# Changing a nanobody against a universal stress protein

The target is a universal stress protein from Streptomyces mirabilis.

Target sequence: MRAGELPEDERVPVVDGSPPSTAPYLPVVLGLDPDASADDLIGYAFGTAAVRSAPLHVVHPWTLPAGTLRPWRHRFPGTTVREHRVDGDPGPRLLEASARAGLLVVGRRTGRGPGRAARSLIRHAGCPVAVVPHD

Starting nanobody, numbered sequentially rather than by an antibody scheme: QVQLQESGGGLVQAGGSLRLSCAASGRTSSIRAMGWFRQAPGKEREFVAAIGWRDDYTNYADSVKGRFTISRDNAKNTVYLQMNSLKPEDTAVYYCAAEARTRSGSYKNYWGQGTQVTVSS

The two are predicted to dock like this:
């Protein structure tokens, strides 16, 4: 399969990576790219954290508009949300966080496979990685 | 391709106020957001505030909410940081930052030289 393509339904998240080595209540970690406008990605991460009764940690660019997460915080008021603002590539922070996380959540463009950063996380993360399609 | 110049730093007593300015030049039409970071001696550079260049969104670090206000003047390509109720813990070099689109379509961060803010007790 070429990078950037999925063999089945490209709108279905794919969870990939090592078997869980951590308890299910450990944080869900969401990584947002600098160019992300990804309601599907954010919604998946919030919904998953809520189902797991786990905190949500969001690693995002310092320039993310403040209103981006607000509707989701309102929809999921029982979920503890921590924001980690970065001034560069979130990959290293996501990899570091994976050692103490229950799930990493990252995006891919619909119709394309995961990029190099996501593939590196799947291979090296200390927890499963969900790759969520978004437009 | 974007140059940033801060001004307005200085020495102020606790409880006082300062207003920082940051003028952008170069490819300013490519700017998406501007903001401020600060770095105290021996500490990592930390986020202070951000403002969207084409919208009204602002964002603040918890440590400065209610005391600092970021604003912009697009005609002057300038962002401002109004700092009120200053504390000794606010002592740092303050750096202006801009996120701007490159010709290749990716976004890049640009940094100013920094301006010293010293808050005495």

Every structure and outcome here is a computed prediction, and none comes from measurement.

## Step 1: Y107F and N109V

In the binder's CDR3, Tyr107 grazes target Asp35, while Asn109 hydrogen-bonds to target Trp62 and the Asp87 backbone. Do Y107F and N109V together help or hurt binding?

Result: They hurt predicted binding badly, and the starting design remains the template. No reliable binding arrangement emerges. Valine's side chain cannot hydrogen-bond, a plausible cause, though the changes are not separated.

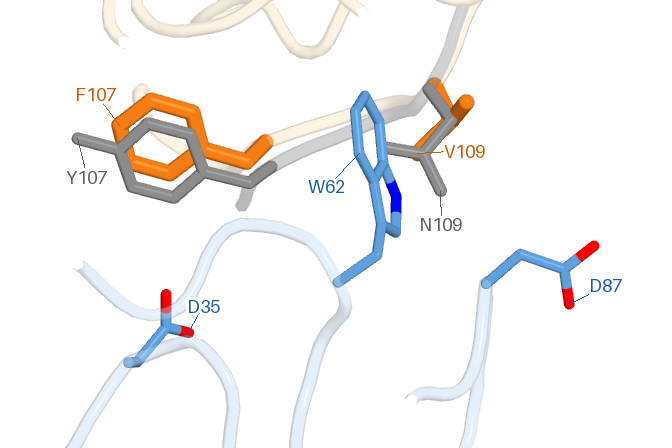
N109V and Y107F, with old side chains gray, new ones orange, and target Asp35, Trp62 and Asp87 blue. Here and below, any dashes link polar atoms that lie close in one sampled model; the text goes by what most predictions agree on, which may be fewer bonds.

## Step 2: N59S and N109K

Binder Asn59, in CDR2, hydrogen-bonds to target Arg85, and binder Asn109 to target Trp62 and Asp87. Would binding suffer with N59S and N109K?

Result: Yes, it is predicted to suffer greatly, and the binder has no convincing placement. Serine may be too short, or lysine too long, to preserve those bonds.

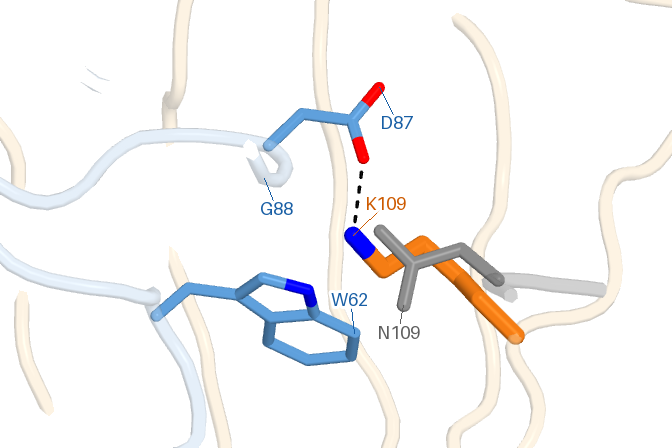
N109K beside target Trp62, Asp87 and Gly88.

## Step 3: R32Y

Binder Arg32, in CDR1, hydrogen-bonds to the backbone of target Pro34. Is R32Y worth making?

Result: Probably not, as predicted binding falls steeply. A rigid ring may fit poorly where flexible arginine sits, but there are no dependable contacts to confirm this.

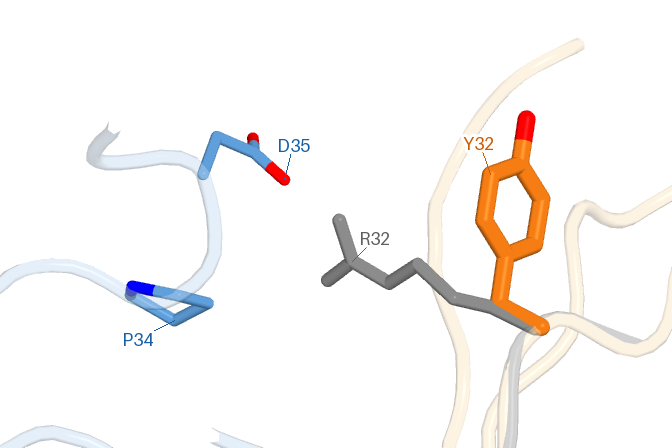
R32Y, laid onto the template's pose, near target Pro34 and Asp35.

## Step 4: Y57F

Binder Tyr57, in CDR2, rests against target Pro65. Y57F removes its hydroxyl. Keep or toss?

Result: Keep. Predicted binding improves, and this becomes the template. Phe57 touches target Thr63 as well as Pro65, although the added contact may not be the reason for the gain.

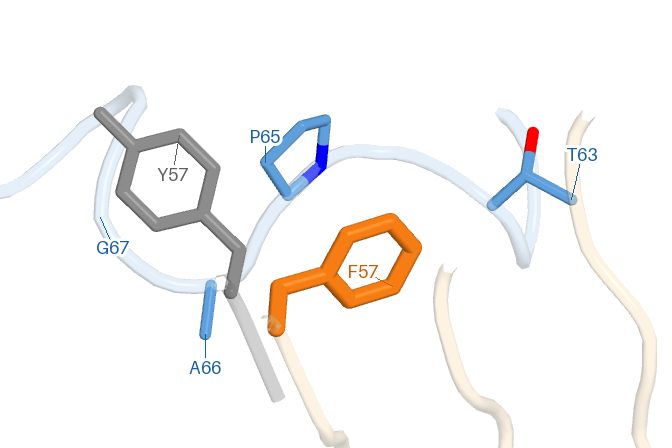
Y57F with target Thr63, Pro65, Ala66 and Gly67.

## Step 5: A50D

Binder Ala50, in CDR2, lies against target Trp62. True or false: A50D makes little difference to binding.

Result: False. Modelled binding deteriorates sharply, leaving no credible complex. Burying a charged carboxylate against tryptophan probably strips it of water without enough compensation.

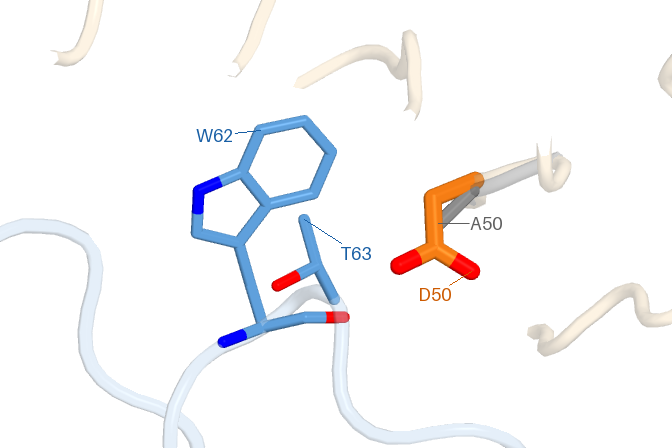
A50D, superimposed on the template's pose, with target Trp62 and Thr63.

## Step 6: A33L

Binder Ala33, in CDR1, sits against target Thr63. Does A33L help or hurt?

Result: It hurts, with a large predicted loss and no trustworthy docking. Leucine likely needs more room than the target leaves around alanine's methyl group.

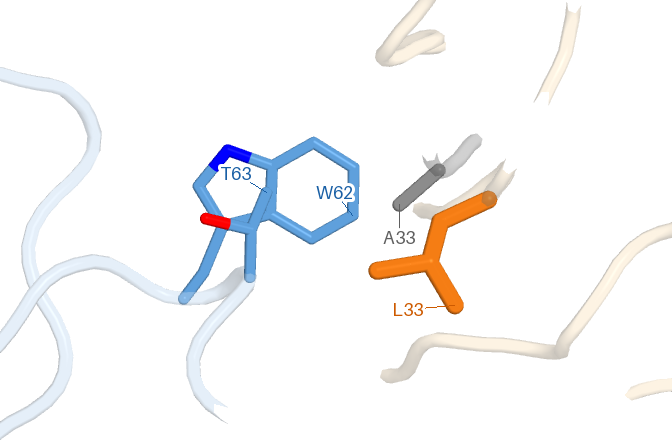
A33L next to target Trp62 and Thr63.

## Step 7: F57R

Binder Phe57 contacts target Thr63 and Pro65. If F57R were made, would binding suffer?

Result: No, it is expected to hold about steady, and the template keeps Phe57. Arg57 still touches target Pro65 but not Thr63, and binder Asn59 loses its packing against target Ala66. Position 57 apparently needs neither an aromatic ring nor the Thr63 contact.

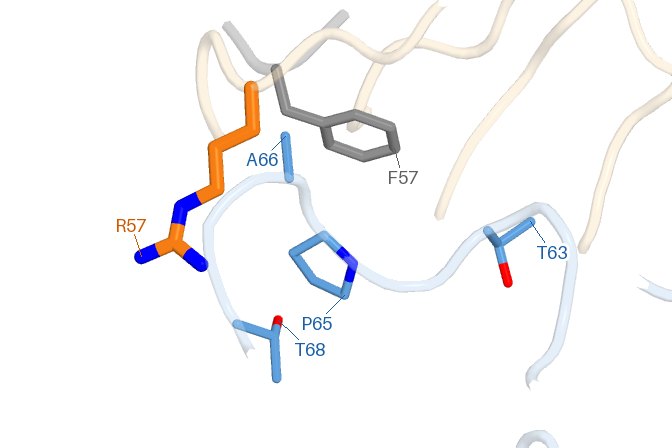
F57R among target Thr63, Pro65, Ala66 and Thr68.

## Step 8: G35N

Binder Gly35, in CDR1, only brushes target Trp62. Is adding a side chain with G35N worthwhile?

Result: Probably not. Computed binding is far weaker, and the binder's position is uncertain. Glycine's lack of a side chain may be what leaves space for the tryptophan.

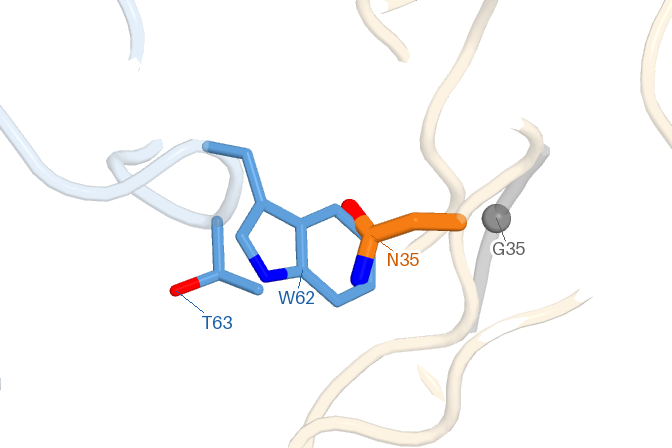
G35N, overlaid on the template's pose, by target Trp62 and Thr63.

## Step 9: N59D and E99N

Binder Asn59 hydrogen-bonds to target Arg85 and the Leu64 backbone, and touches Ala66. Binder Glu99, in CDR3, packs against and hydrogen-bonds to target Thr63. N59D with E99N: keep or toss?

Result: Keep. Predicted binding rises, and both enter the template. Asp59 forms a salt bridge with target Arg85, while Asn99 nestles against target Trp62 and Thr63. The charge pairing plausibly helps, but this step cannot divide the credit.

Elsewhere, binder Phe57 trades target Thr63 for Ala66, and binder Asn109 gains packing on target Trp62. The predicted gain comes even though binder Arg32 loses its bond to target Pro34, binder Ala33 leaves target Thr63, and binder Glu44 nears the like-charged target Glu96.

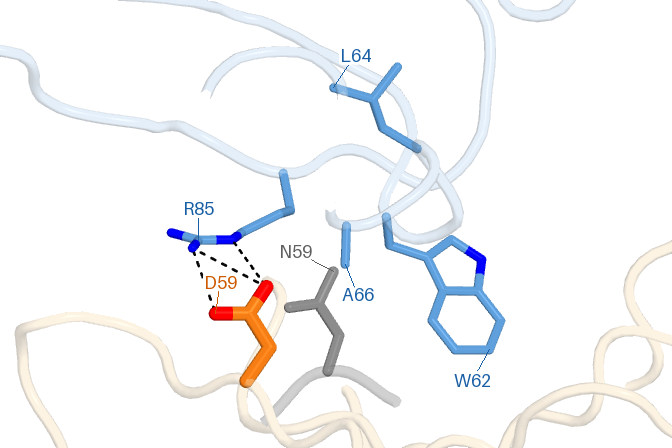
N59D with target Trp62, Leu64, Ala66 and Arg85.

## Step 10: G35I

Binder Gly35 still makes only glancing contact with target Trp62. True or false: the hydrophobic change G35I leaves binding much as it is.

Result: False. Predicted binding drops heavily, with no well-defined complex. Polar asparagine and nonpolar isoleucine fare alike, suggesting that size is the problem.

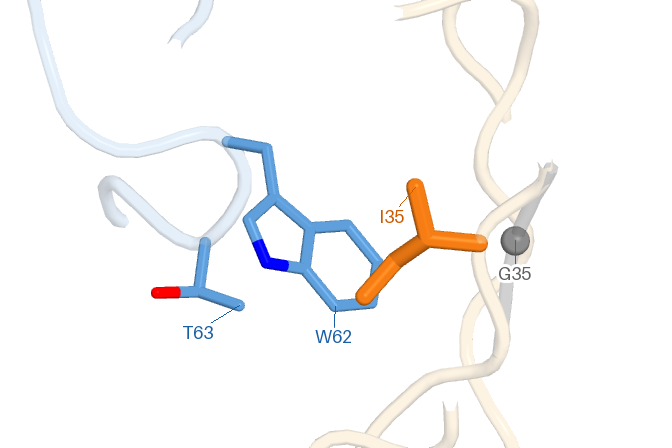
G35I, placed on the template's pose, near target Trp62 and Thr63.

## Step 11: M34Y and N99T

Binder Met34, in CDR1, skims target Trp62, and binder Asn99 lies against target Trp62 and Thr63. Do M34Y and N99T help or hurt?

Result: They hurt greatly in the prediction, and the new contacts cannot be read reliably. Tyrosine may disturb the nanobody's core, where this methionine usually points, or branched threonine may fit the interface poorly.

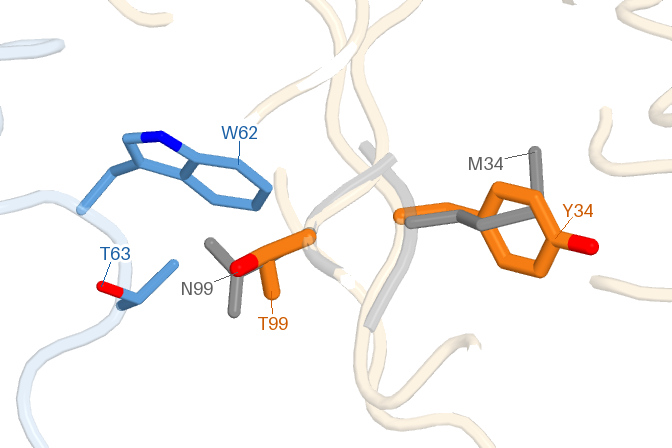
N99T and M34Y beside target Trp62 and Thr63.

## Step 12: D59N

Binder Asp59 makes a salt bridge with target Arg85. Would binding suffer with D59N?

Result: Yes, predicted binding weakens, so Asp59 stays. Asn59 merely rests against Arg85. Because this lone change removes a charge while nearly preserving shape, it suggests that the salt bridge itself contributes.

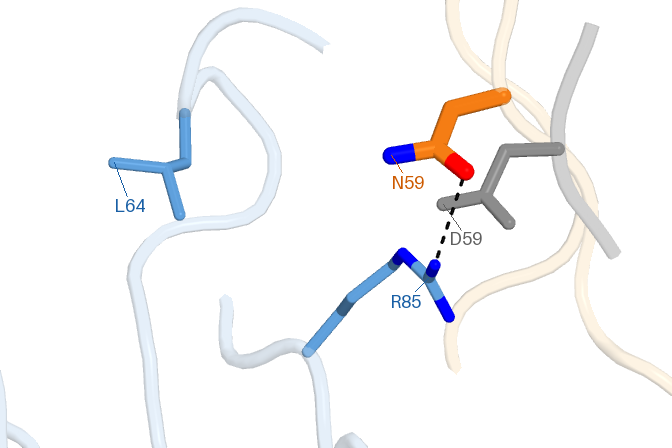
D59N with target Leu64 and Arg85.

## Step 13: G35S and N109H

Binder Gly35 lightly touches target Trp62, while binder Asn109 both hydrogen-bonds to that tryptophan and packs against it. Are G35S and N109H worth making?

Result: Probably not. A large loss of binding is predicted, with no clear placement. Both changes add bulk around Trp62, and either could crowd it.

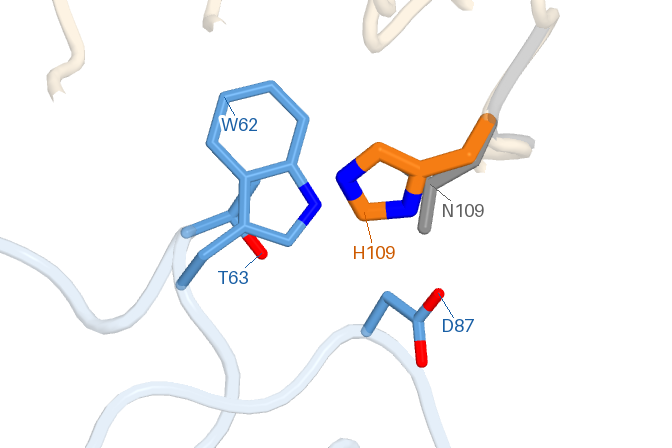
N109H, laid onto the template's pose, with target Trp62, Thr63 and Asp87.

## Step 14: F57Y and N109A

Binder Phe57 leans on target Ala66, and binder Asn109 holds target Trp62 through packing and a hydrogen bond. F57Y with N109A: keep or toss?

Result: Toss. Modelled binding is much poorer, and the complex is unresolved. Tyr57 allows a bound pose in the starting design, so suspicion falls mainly on losing the Asn109 amide, though that change is not isolated.

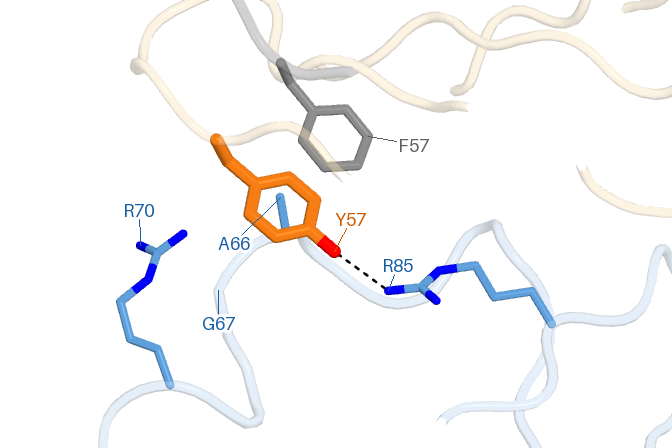
F57Y among target Ala66, Gly67, Arg70 and Arg85.

## Step 15: F57G and S104P

Binder Phe57 contacts target Ala66, while binder Ser104, in CDR3, has no consistent partner on the target. True or false: F57G with S104P changes binding very little.

Result: False. Predicted binding improves, and both join the template. Gly57 scarcely reaches Ala66, and Pro104 makes no lasting target contact. Binder Glu44 is no longer close to target Glu96, but binder Asp59 approaches the like-charged target Glu83.

These contacts do not clearly explain the gain. Glycine might let CDR2 relax, or proline might stiffen CDR3 in a useful shape.

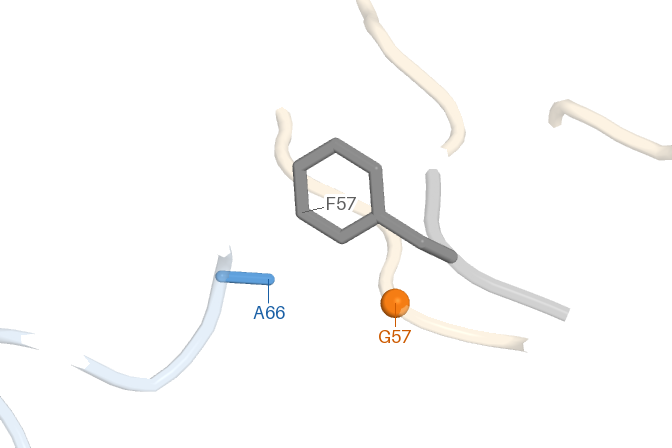
F57G next to target Ala66.

## Step 16: G35P and N99F

Binder Gly35 sits just within reach of target Trp62, and binder Asn99 presses on target Trp62 and Thr63. Do G35P and N99F help or hurt?

Result: They hurt predicted binding severely, and no dependable arrangement appears. Proline could distort the binder's strand, while phenylalanine could overfill the space beside Trp62.

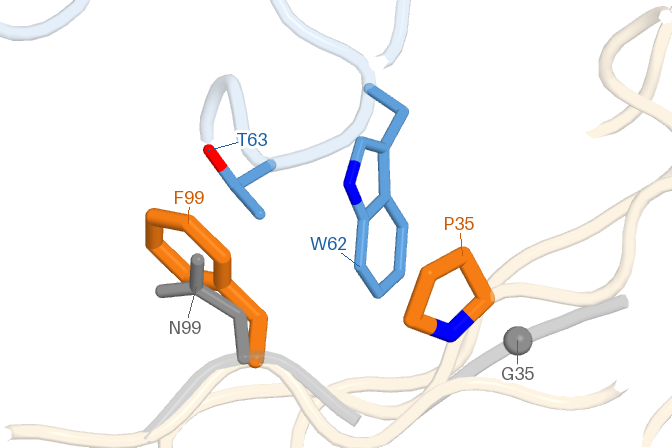
N99F and G35P, overlaid on the template's pose, with target Trp62 and Thr63.

## Step 17: N99I

Binder Asn99 offers target Trp62 and Thr63 a polar side chain. Would binding suffer if N99I made it nonpolar?

Result: Yes, predicted binding suffers heavily, and the binder cannot be placed with confidence. Isoleucine, like threonine, branches next to the backbone, which may be awkward here. Lost polarity may also matter.

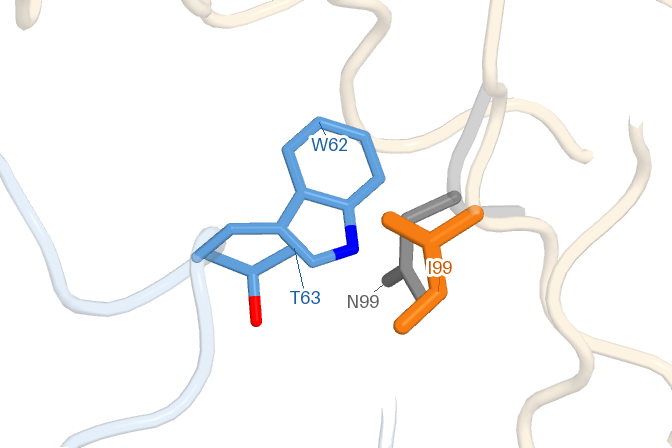
N99I beside target Trp62 and Thr63.

## Step 18: N99G and S106R

Binder Asn99 contacts target Trp62 and Thr63, whereas binder Ser106, in CDR3, has no regular target contact. Are N99G and S106R worth it?

Result: Not for binding, where little change is expected, so the template stands. Gly99 only grazes both partners, and Arg106 brushes target Asp35. Binder Ala33 regains target Thr63, while binder Asn109 loses its packing on target Trp62. These shifts may offset one another.

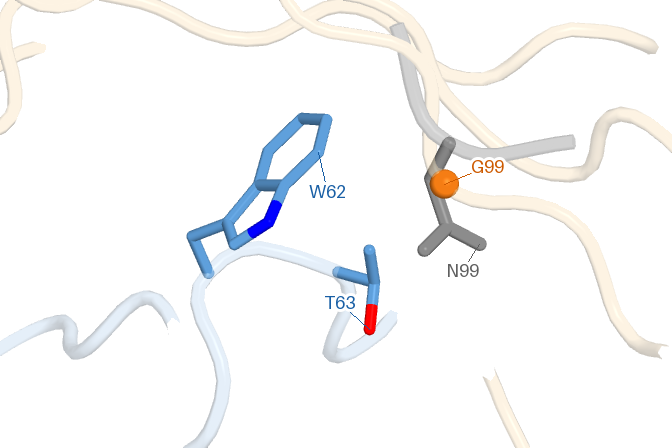
N99G near target Trp62 and Thr63.

## The best design and what the target wants

The best design comes from step 15 and differs from the start by Y57G, N59D, E99N and S104P. It is predicted to bind far better than the starting nanobody, with moderate confidence in the modelled interface.

Final sequence: QVQLQESGGGLVQAGGSLRLSCAASGRTSSIRAMGWFRQAPGKEREFVAAIGWRDDGTDYADSVKGRFTISRDNAKNTVYLQMNSLKPEDTAVYYCAANARTRPGSYKNYWGQGTQVTVSS

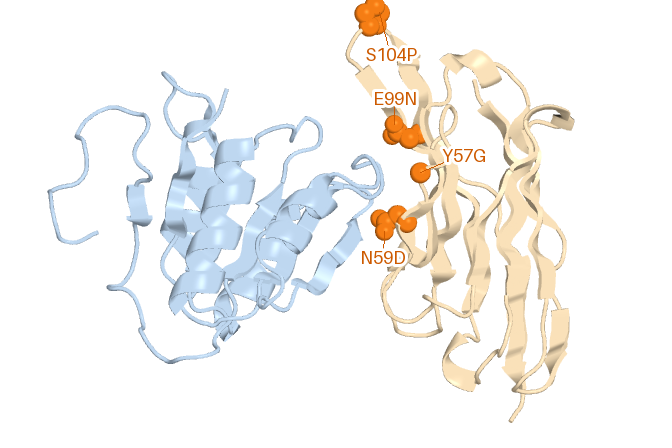
The whole final complex, with the target pale blue, the binder pale orange, and side chains that differ from the start as orange spheres.

The predictions favor a close-fitting pocket for target Trp62, a loop residue. Binder Ala33, Ala50 and Ala97 line it with small side chains, framework Phe37 and Phe47 add aromatic walls, and Gly35 appears to leave room. Bulk at 33, negative charge at 50 and side chains at 35 are disfavored.

Around that pocket, they favor complementary polar groups. Binder Asp59 pairs with Arg85 on a target strand, which also hydrogen-bonds to the backbone of binder Tyr60. Target Asp87 meets binder Arg45 in a salt bridge and lies against binder Phe37 and Trp111, though these framework positions are untested. Binder Asn109 hydrogen-bonds to both target Trp62 and the Asp87 backbone. Every design replacing it fares far worse, although each carries a second change.

Binder position 57 accepts varied side chains, and the best design pairs glycine there with Pro104. The predictions favor keeping arginine over tyrosine at 32 and a compact residue such as asparagine at 99, avoiding isoleucine there and, less certainly, threonine and phenylalanine.